# Side-chain swaps in a minibinder against an actinomycete acetyltransferase

The target was an acetyltransferase from Actinomycetes: MPIRLATPADLALLPALQLAAGAAFRAVGMAEIADAPPPGAEEFAPHQRLGHLWVTVDDADRPQGFVLVRLLDGCAHIEQVSVHPAAAGRGLGRELIDHVAGWAAGRGLDALTLSTFRSVPWNAPYYRRLGFRELTEHQLTDGLRQVLAEEAALGLTDRVCMRRGGGSDARRG

The starting design was a 67-residue minibinder: SEDEEDEGLSPEELQAQWAELVRRLARAVRRGDKEEARRTLRRMARQYGHGFVRQNAMEVLYFHYYD

The two are predicted to dock like this:
């Protein structure tokens, strides 16, 4: 599926994509969580204006997934990757992340980073297959320490940061 | 019971509970134990709100990148 920068018109479609992903909660009998309102289109607008939000689109140019980043310590920090459940299992998450990696390299950024749950057994292995490696405490930049602190203030603990280099470890050749 | 959870938890206690509940949810998902997953999510929603759980527990349930 083609990947492009999100337009302002795409922003109105992203809440519905996030809502569709809530079907997983309904499958285990938690309709109240599945139906909880996702963030509105306005949550995406700053990233769209900066050119830090990409969509993968179908033949009708409708978003089937997205990735958004913020710049952090000379890296592209991935804040969210989402894929519509009907489009899952096609490698679209990988394609979105690989697109950001190419973009980041073209802009002279050092790497991609993210945070994920340490104790969820499929999260870190998935990102390792995509070329990320886990960072130890000594490897955290000041920006990543701040990300973890912000997450902890919200109650999001048990997190690990991961890094995929443009000119660093996992992809050096 | 689970409905009588302590409402006066410190920020540190709330952070520890989230991590425990995420681990509990992940175990339930791995085993295919829908009833335990539901119970865990209900407890998470009571303590943190439905919207917070939707936004932040999605990757435990939804991300199908390893099938």
């Amino acid at each position: 599926m083609p990947i492009r920068l999100a337009t302002p018109a795409d922003l109105a479609l992203l809440p519905a994509l996030q809502l569709a992903a809530g079907a997983a909660f309904r499958a285990v009998g938690m309709a109240e969580i599945a139906d909880a309102p996702p963030p509105g289109a306005e949550e995406f607008a700053p990233h769209q204006r900066l050119g830090h939000l990409w969509v993968t689109v179908d033949d009708a140019d409708r978003p089937q997934g997205f990735v958004l980043v913020r710049l952090l310590d000379g890296c592209a920090h991935i804040e969210q990757v989402s894929v519509h459940p009907a489009a899952a299992g096609r490698g679209l998450g990988r394609e979105l992340i690989d697109h950001v990696a190419g973009w980041a390299a073209g802009r002279g950024l050092d790497a991609l980073t993210l945070s994920t749950f340490r104790s969820v057994p499929w999260n870190a292995p998935y990102y390792r297959r995509l070329g990320f490696r886990e960072l130890t405490e000594h490897q955290l930049t000041d920006g990543l320490r701040q990300v973890l602190a912000e997450e902890a203030a919200l109650g999001l603990t048990d997190r690990v940061c991961m890094r995929r280099g443009g000119g660093s470890d996992a992809r050096r050749g | 019971s689970e409905d009588e959870e302590d409402e006066g938890l410190s920020p540190e206690e709330l952070q520890a509970q989230w991590a425990e509940l995420v681990r509990r949810l992940a175990r339930a998902v791995r085993r295919g134990d829908k009833e335990e997953a539901r119970r865990t999510l209900r407890r998470m929603a009571r303590q943190y709100g439905h919207g917070f759980v939707r936004q932040n527990a999605m990757e435990v349930l939804y991300f199908h990148y390893y099938d």

Every structure and outcome here reflects a computed view of the interface, and none was measured at the bench.

## Helices 1 and 3 of the binder

The first step, R30E in binder helix 1, performed about as well in silico as the starting design. The arginine had rested against target P121, while the glutamate leaned on neighbouring W122. Reversing the charge thus traded one ring contact for another with no evident benefit. The starting design remained the parent, the best design so far and the one on which the next swap was made.

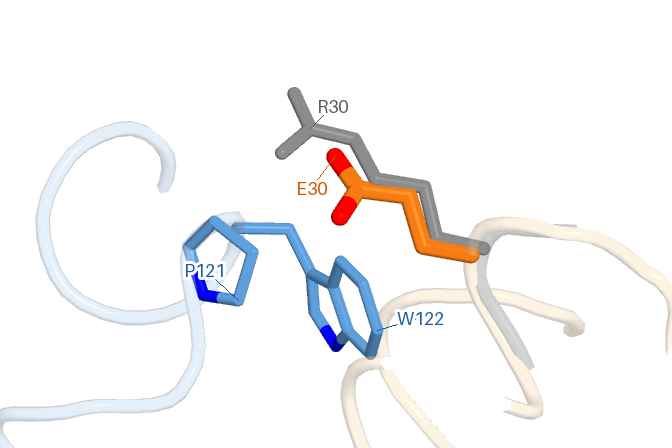
R30E beside target P121 and W122, with the old side chain in gray, the new one in orange and the target's residues in blue. Throughout, dashed lines are the polar contacts of just the one model drawn; the description keeps to bonds found in a majority of the models.

N56Q, in helix 3, also made no real difference. Both amides lay against target L156, so the extra methylene of glutamine found no new partner, and the asparagine stayed.

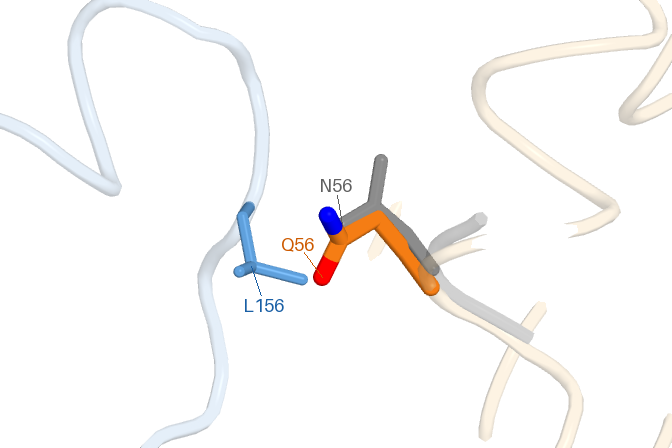
N56Q next to target L156.

With R54F, in the same helix, the design underperformed the parent in silico. The arginine had hydrogen-bonded to the backbone of target Q18, L19, I33, A34 and A36, bridging two stretches of the chain. The variant could not be placed reliably on the target, so its contacts were unknown. A phenyl ring has no hydrogen-bond donor to offer backbone carbonyls, which probably explained the loss.

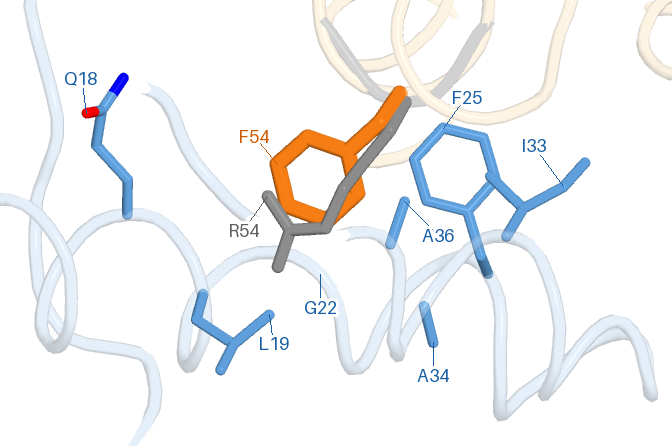
R54F among target Q18, L19, I33, A34 and A36.

A57I, one turn further along helix 3, outperformed the parent. Alanine had reached only target F25, whereas isoleucine touched both F25 and F117. The larger aliphatic side chain presumably filled hydrophobic space between the rings. Elsewhere, binder V60 met target W122, and binder K34 hydrogen-bonded to the backbone of target A27. Binder E59 gained a hydrogen bond to target Y127 while losing its contact with F117 and its salt bridge to R159. This variant became the parent.

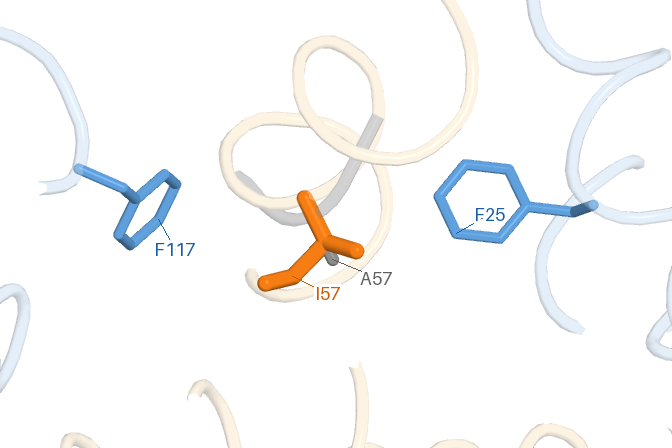
A57I with target F25 and F117.

## Helix 2 and its flanking helices

The next step paired A45P in helix 2 with D67E at the binder's C-terminus, and it underperformed by a wide margin. Binder A45 had sat against target I33, while D67 only grazed target Y126. No dependable arrangement of the complex emerged for the variant. Proline lacks the amide hydrogen that a helix needs, making it the likelier culprit, but the swaps were not tested separately.

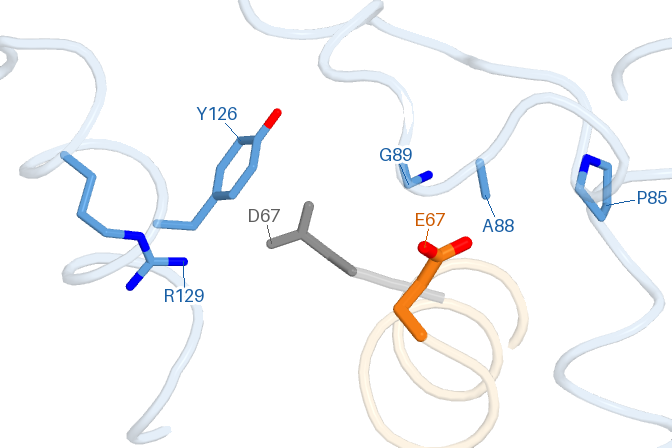
D67E, with the variant laid onto the earlier design's pose, near target P85, A88, G89, Y126 and R129.

R30E was then tried on the parent carrying I57, and it outperformed that parent in silico. As before, the side chain moved from target P121 to W122, and this time binder Q55 also regained a contact with target P39. These small changes did not really explain why a previously neutral swap now helped, although the different background may have mattered. E30 was carried forward.

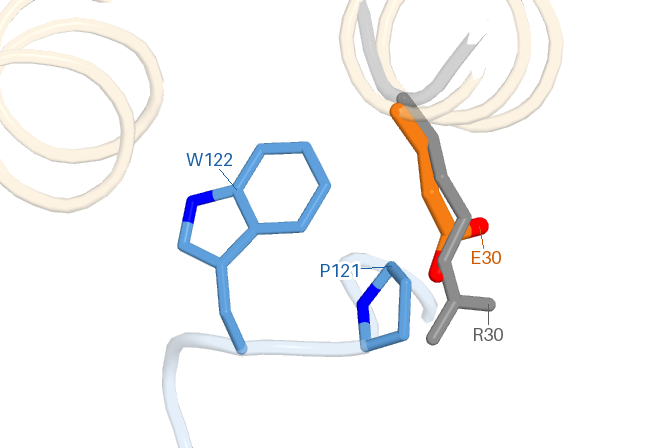
R30E in the I57 background, beside target P121 and W122.

A37L in helix 2 and N56H in helix 3 came together, and the pair outperformed the parent. Each position kept its target partner, V28 for the leucine and L156 for the histidine, and either larger side chain could have covered more of that hydrophobic surface. Binder R38, R54 and Y62 picked up contacts with target V28, F25 and A88, respectively, while a few others lapsed, including the hydrogen bond from binder K34. Neither swap could be credited alone, and both entered the parent.

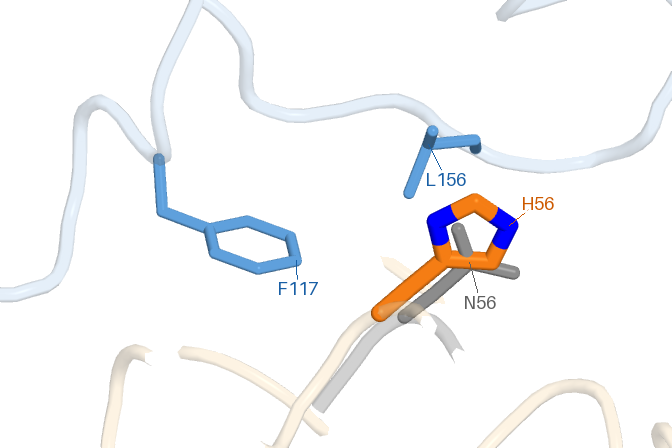
N56H with target F117 and L156.

Back in helix 1, E30K left the design level with the parent. Lysine only brushed target W122, where glutamate had made fuller contact, and binder Y62 lost its hydrogen bond to the backbone of target V83. Taken with the arginine comparisons, this suggested no consistent charge preference at position 30. The glutamate was retained.

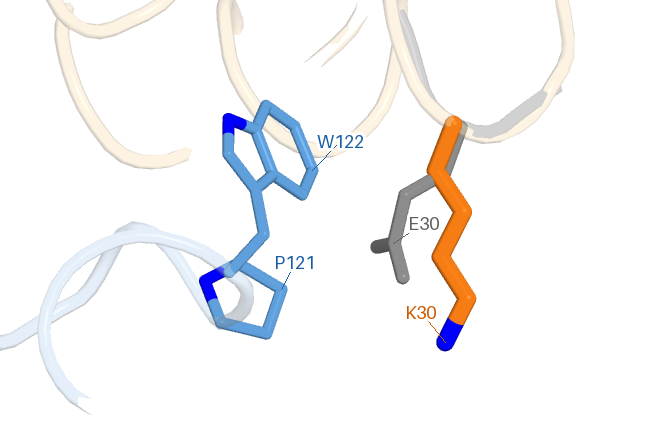
E30K near target P121 and W122.

## Around the binder's aromatic side chains

Combining A45Y in helix 2 with F63Y in helix 3 gave a design that underperformed severely in silico. In the parent, A45 had touched target I33, and F63 had nestled against target N123, Y126 and Y127. The variant's placement was too uncertain to read contacts from. A tyrosine could have crowded the alanine's site, or the new hydroxyl at 63 could have been buried without a partner, and this step could not distinguish the two.

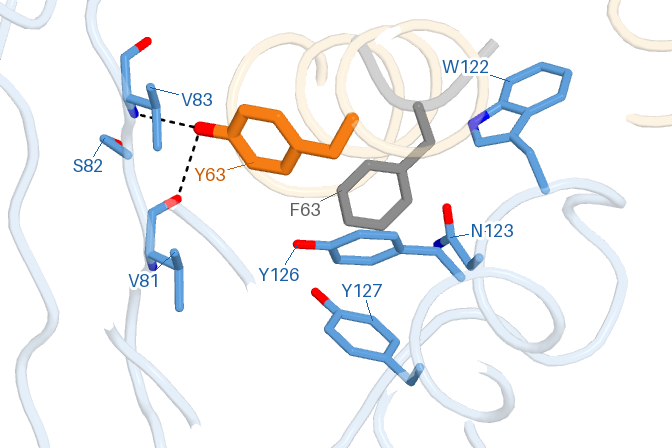
F63Y among target V83, W122, N123, Y126 and Y127.

W18S in helix 1, together with H56W in helix 3, also greatly underperformed the parent. The indole of binder W18 had spread across target F117, L156 and T157. Serine hydrogen-bonded to target T157 and the G155 backbone but gave up that packing, while the new tryptophan at 56 simply kept the contact with target L156. Lost hydrophobic burial at 18 seemed the more plausible cause, though added bulk at 56 might have contributed.

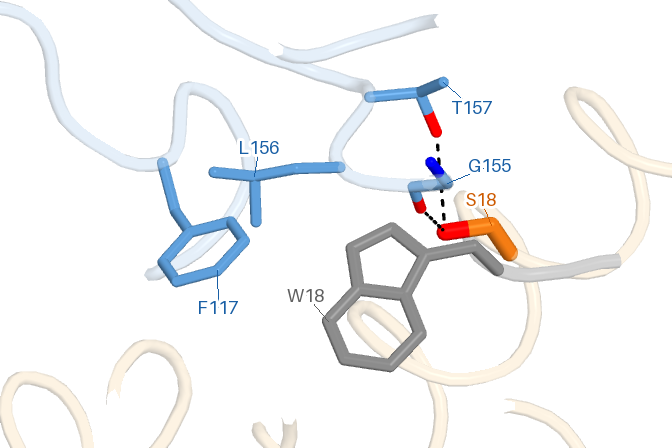
W18S with target F117, G155, L156 and T157.

The helix 3 pair E59H and L61S underperformed heavily. Binder E59 had hydrogen-bonded to target T116, N123 and Y127, and binder L61 had covered target A24 and F25. The prediction offered no trustworthy complex for the variant. Histidine could hardly reproduce a carboxylate's hydrogen bonding, and serine offered little nonpolar surface, so either swap or both could have been responsible.

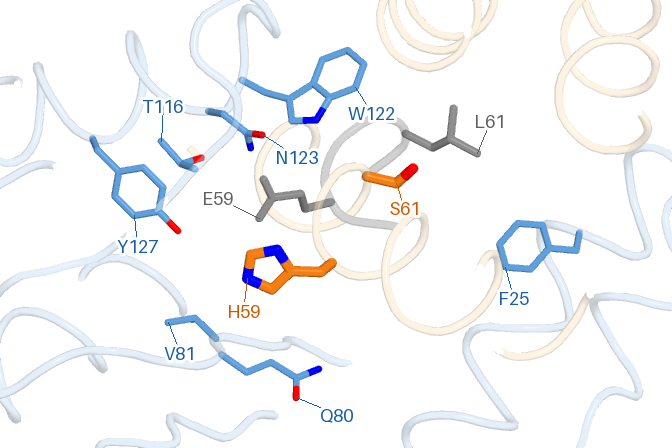
E59H and L61S with target F25, T116, N123 and Y127.

Y62M, late in helix 3, came out on a par with the parent in silico. Tyrosine had hydrogen-bonded to the backbone of target V83 and touched A88, whereas methionine settled against target A24. Either the hydrogen bond was worth little or the new nonpolar contact made up for it. The parent kept its tyrosine.

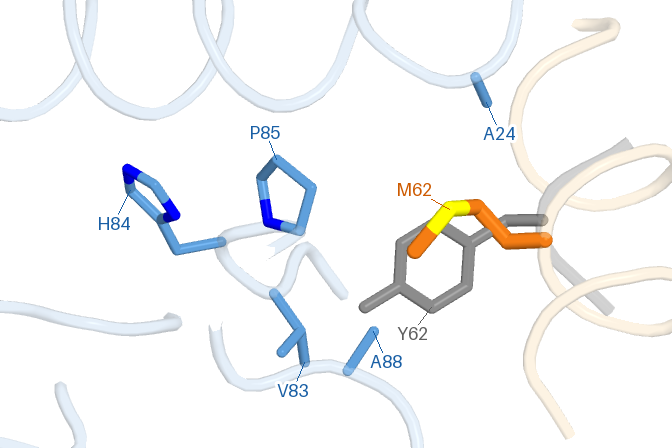
Y62M near target A24, V83 and A88.

W18T, made alone in helix 1, underperformed the parent by a large margin. Threonine hydrogen-bonded to the backbone of target G155 and touched T157, but it no longer reached F117 or L156. Binder Q15 and R54 also lost hydrogen bonds to the target backbone, at A152 and L19. This step isolated position 18 and agreed with the serine result: a small polar residue apparently could not replace the broad face of an indole, even with a new hydrogen bond.

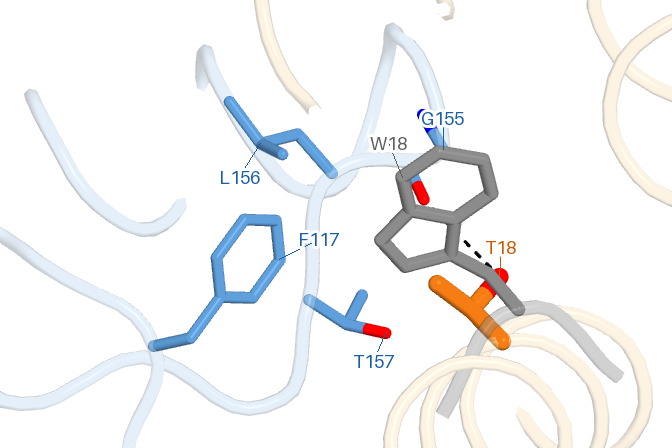
W18T beside target F117, G155, L156 and T157.

## The surface around target F25 and I33

When R54H was introduced in helix 3, the design roughly matched the parent in silico. Arginine had hydrogen-bonded to the backbone of target Q18, L19, A34 and A36. Histidine bonded to the backbone of target I33 and A36, and its ring fitted among L19, G22, F25, A34 and P38. Set against the earlier phenylalanine, this suggested that a ring was acceptable provided it could still hydrogen-bond to the main chain. R54 stayed in place.

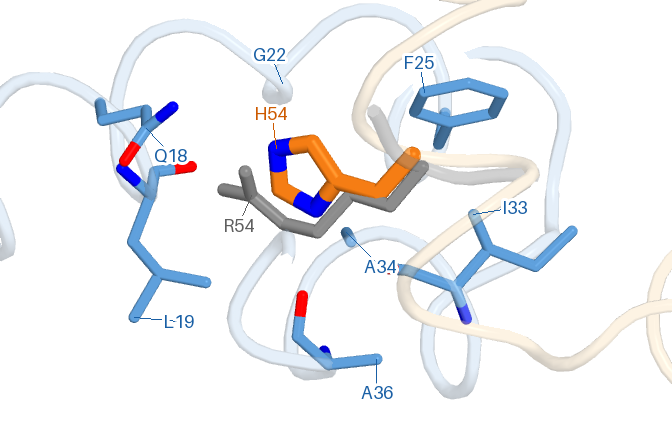
R54H among target Q18, L19, G22, F25, I33, A34 and A36.

I57L neither outperformed nor underperformed the parent to any real degree. From helix 3, leucine spanned target F25 and F117 just as isoleucine had, with minor rearrangement around binder M58 and Y62. The advantage over alanine therefore seemed to lie in hydrophobic reach, whatever the branching. Isoleucine was kept.

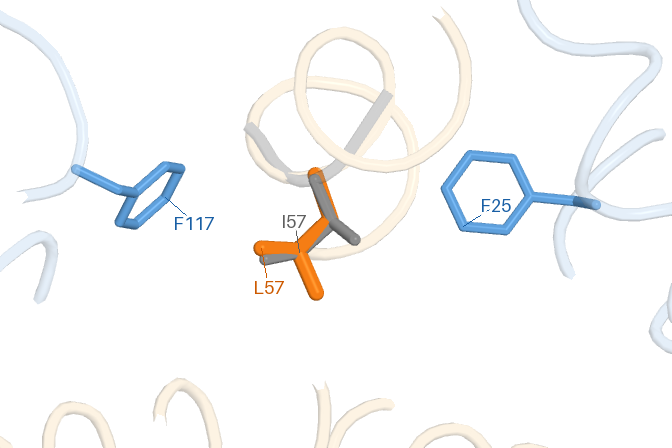
I57L with target F25 and F117.

The single swap A45F in helix 2 underperformed sharply in silico. Where alanine had touched only target I33, phenylalanine also reached F25 and M30, but the binder shifted on the target. Binder Q15 lost its hydrogen bonds to target A152 and T157, and binder W18 came away from target L156. The ring probably acted as a wedge at a close approach between the proteins, which would also fit the earlier pair containing tyrosine here.

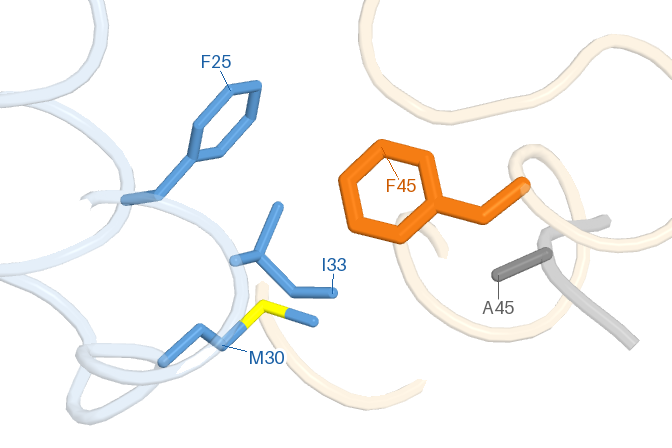
A45F against target F25, M30 and I33.

M58F, in helix 3, was essentially neutral. Methionine had contacted target A21 and F25, whereas the stiffer phenylalanine kept only A21, and binder Y62 again lost its hydrogen bond to target V83. The site seemed to accept either hydrophobic residue, and the swap was not carried forward.

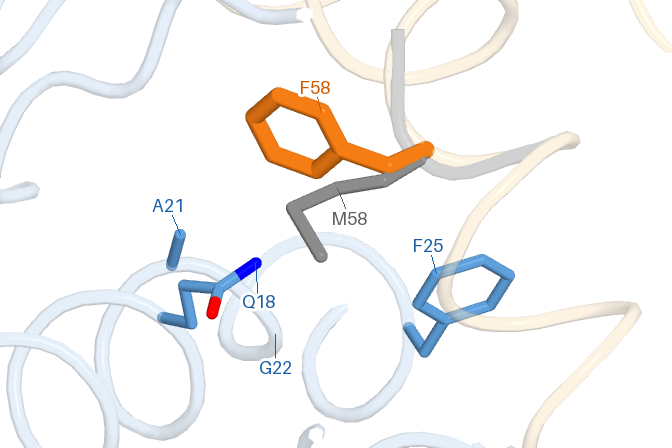
M58F near target Q18, A21, G22 and F25.

## The target's S119 to Y127 stretch

F63M, near the end of helix 3, performed much like the parent in silico. Methionine lay against target N123, Y126 and Y127, as phenylalanine had. A flexible nonpolar chain appeared to serve as well as an aromatic ring beside these tyrosines, and F63 remained.

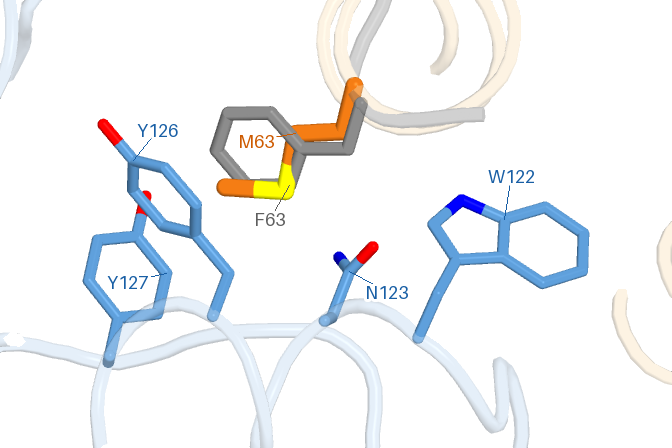
F63M among target W122, N123, Y126 and Y127.

R23K, in helix 1, brought no appreciable change. Both long, basic side chains rested on target S119, suggesting that this contact did not depend on the guanidinium group. The parent was left as it was.

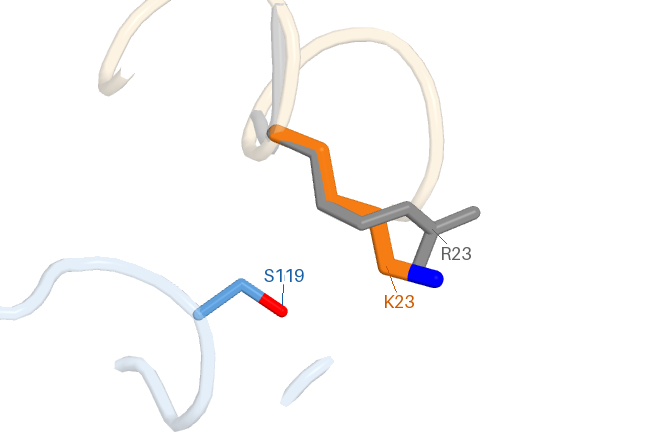
R23K beside target S119.

## The interface as a whole

The best design carried R30E, A37L, N56H and A57I. It far outperformed the starting design in silico, and its interface was predicted with confidence.

Its sequence was: SEDEEDEGLSPEELQAQWAELVRRLARAVERGDKEELRRTLRRMARQYGHGFVRQHIMEVLYFHYYD

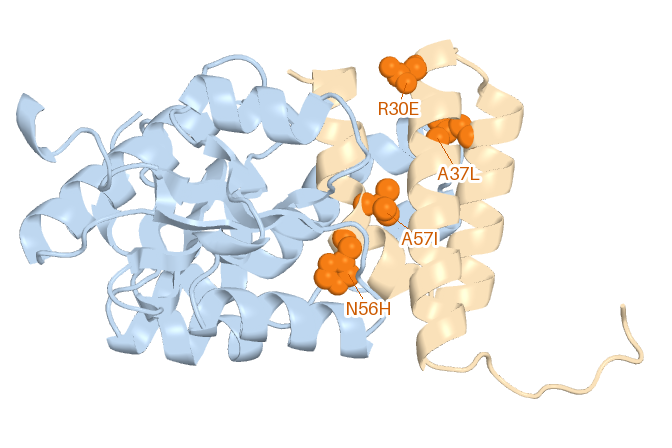
The whole final complex, with the target in pale blue, the binder in pale orange and the side chains that differ from the start as orange spheres.

The predictions favored a binder that covered the target's hydrophobic F25, F117 and L156. That meant a broad side chain such as tryptophan at binder position 18, and an isoleucine or leucine at 57 to span the target's phenylalanines. Leucine at 37 and histidine at 56 were favored as a pair, against target V28 and L156. Binder position 54 did best with a side chain able to hydrogen-bond to the target backbone, either arginine or histidine. Binder E59, in its polar network, and L61, on target A24 and F25, also looked worth preserving, although they were only changed together.

Other binder positions allowed more freedom. Phenylalanine or methionine served at 58 and 63, tyrosine or methionine at 62, and arginine or lysine at 23. Glutamate at 30 helped in one background, but lysine did about as well.

The predictions disfavored small polar residues at binder position 18 and a purely nonpolar ring at 54. They also argued for keeping alanine at 45, opposite target I33: proline and tyrosine each belonged to a pair that fared very poorly, and phenylalanine alone displaced the modelled binder even as it touched more of the target locally.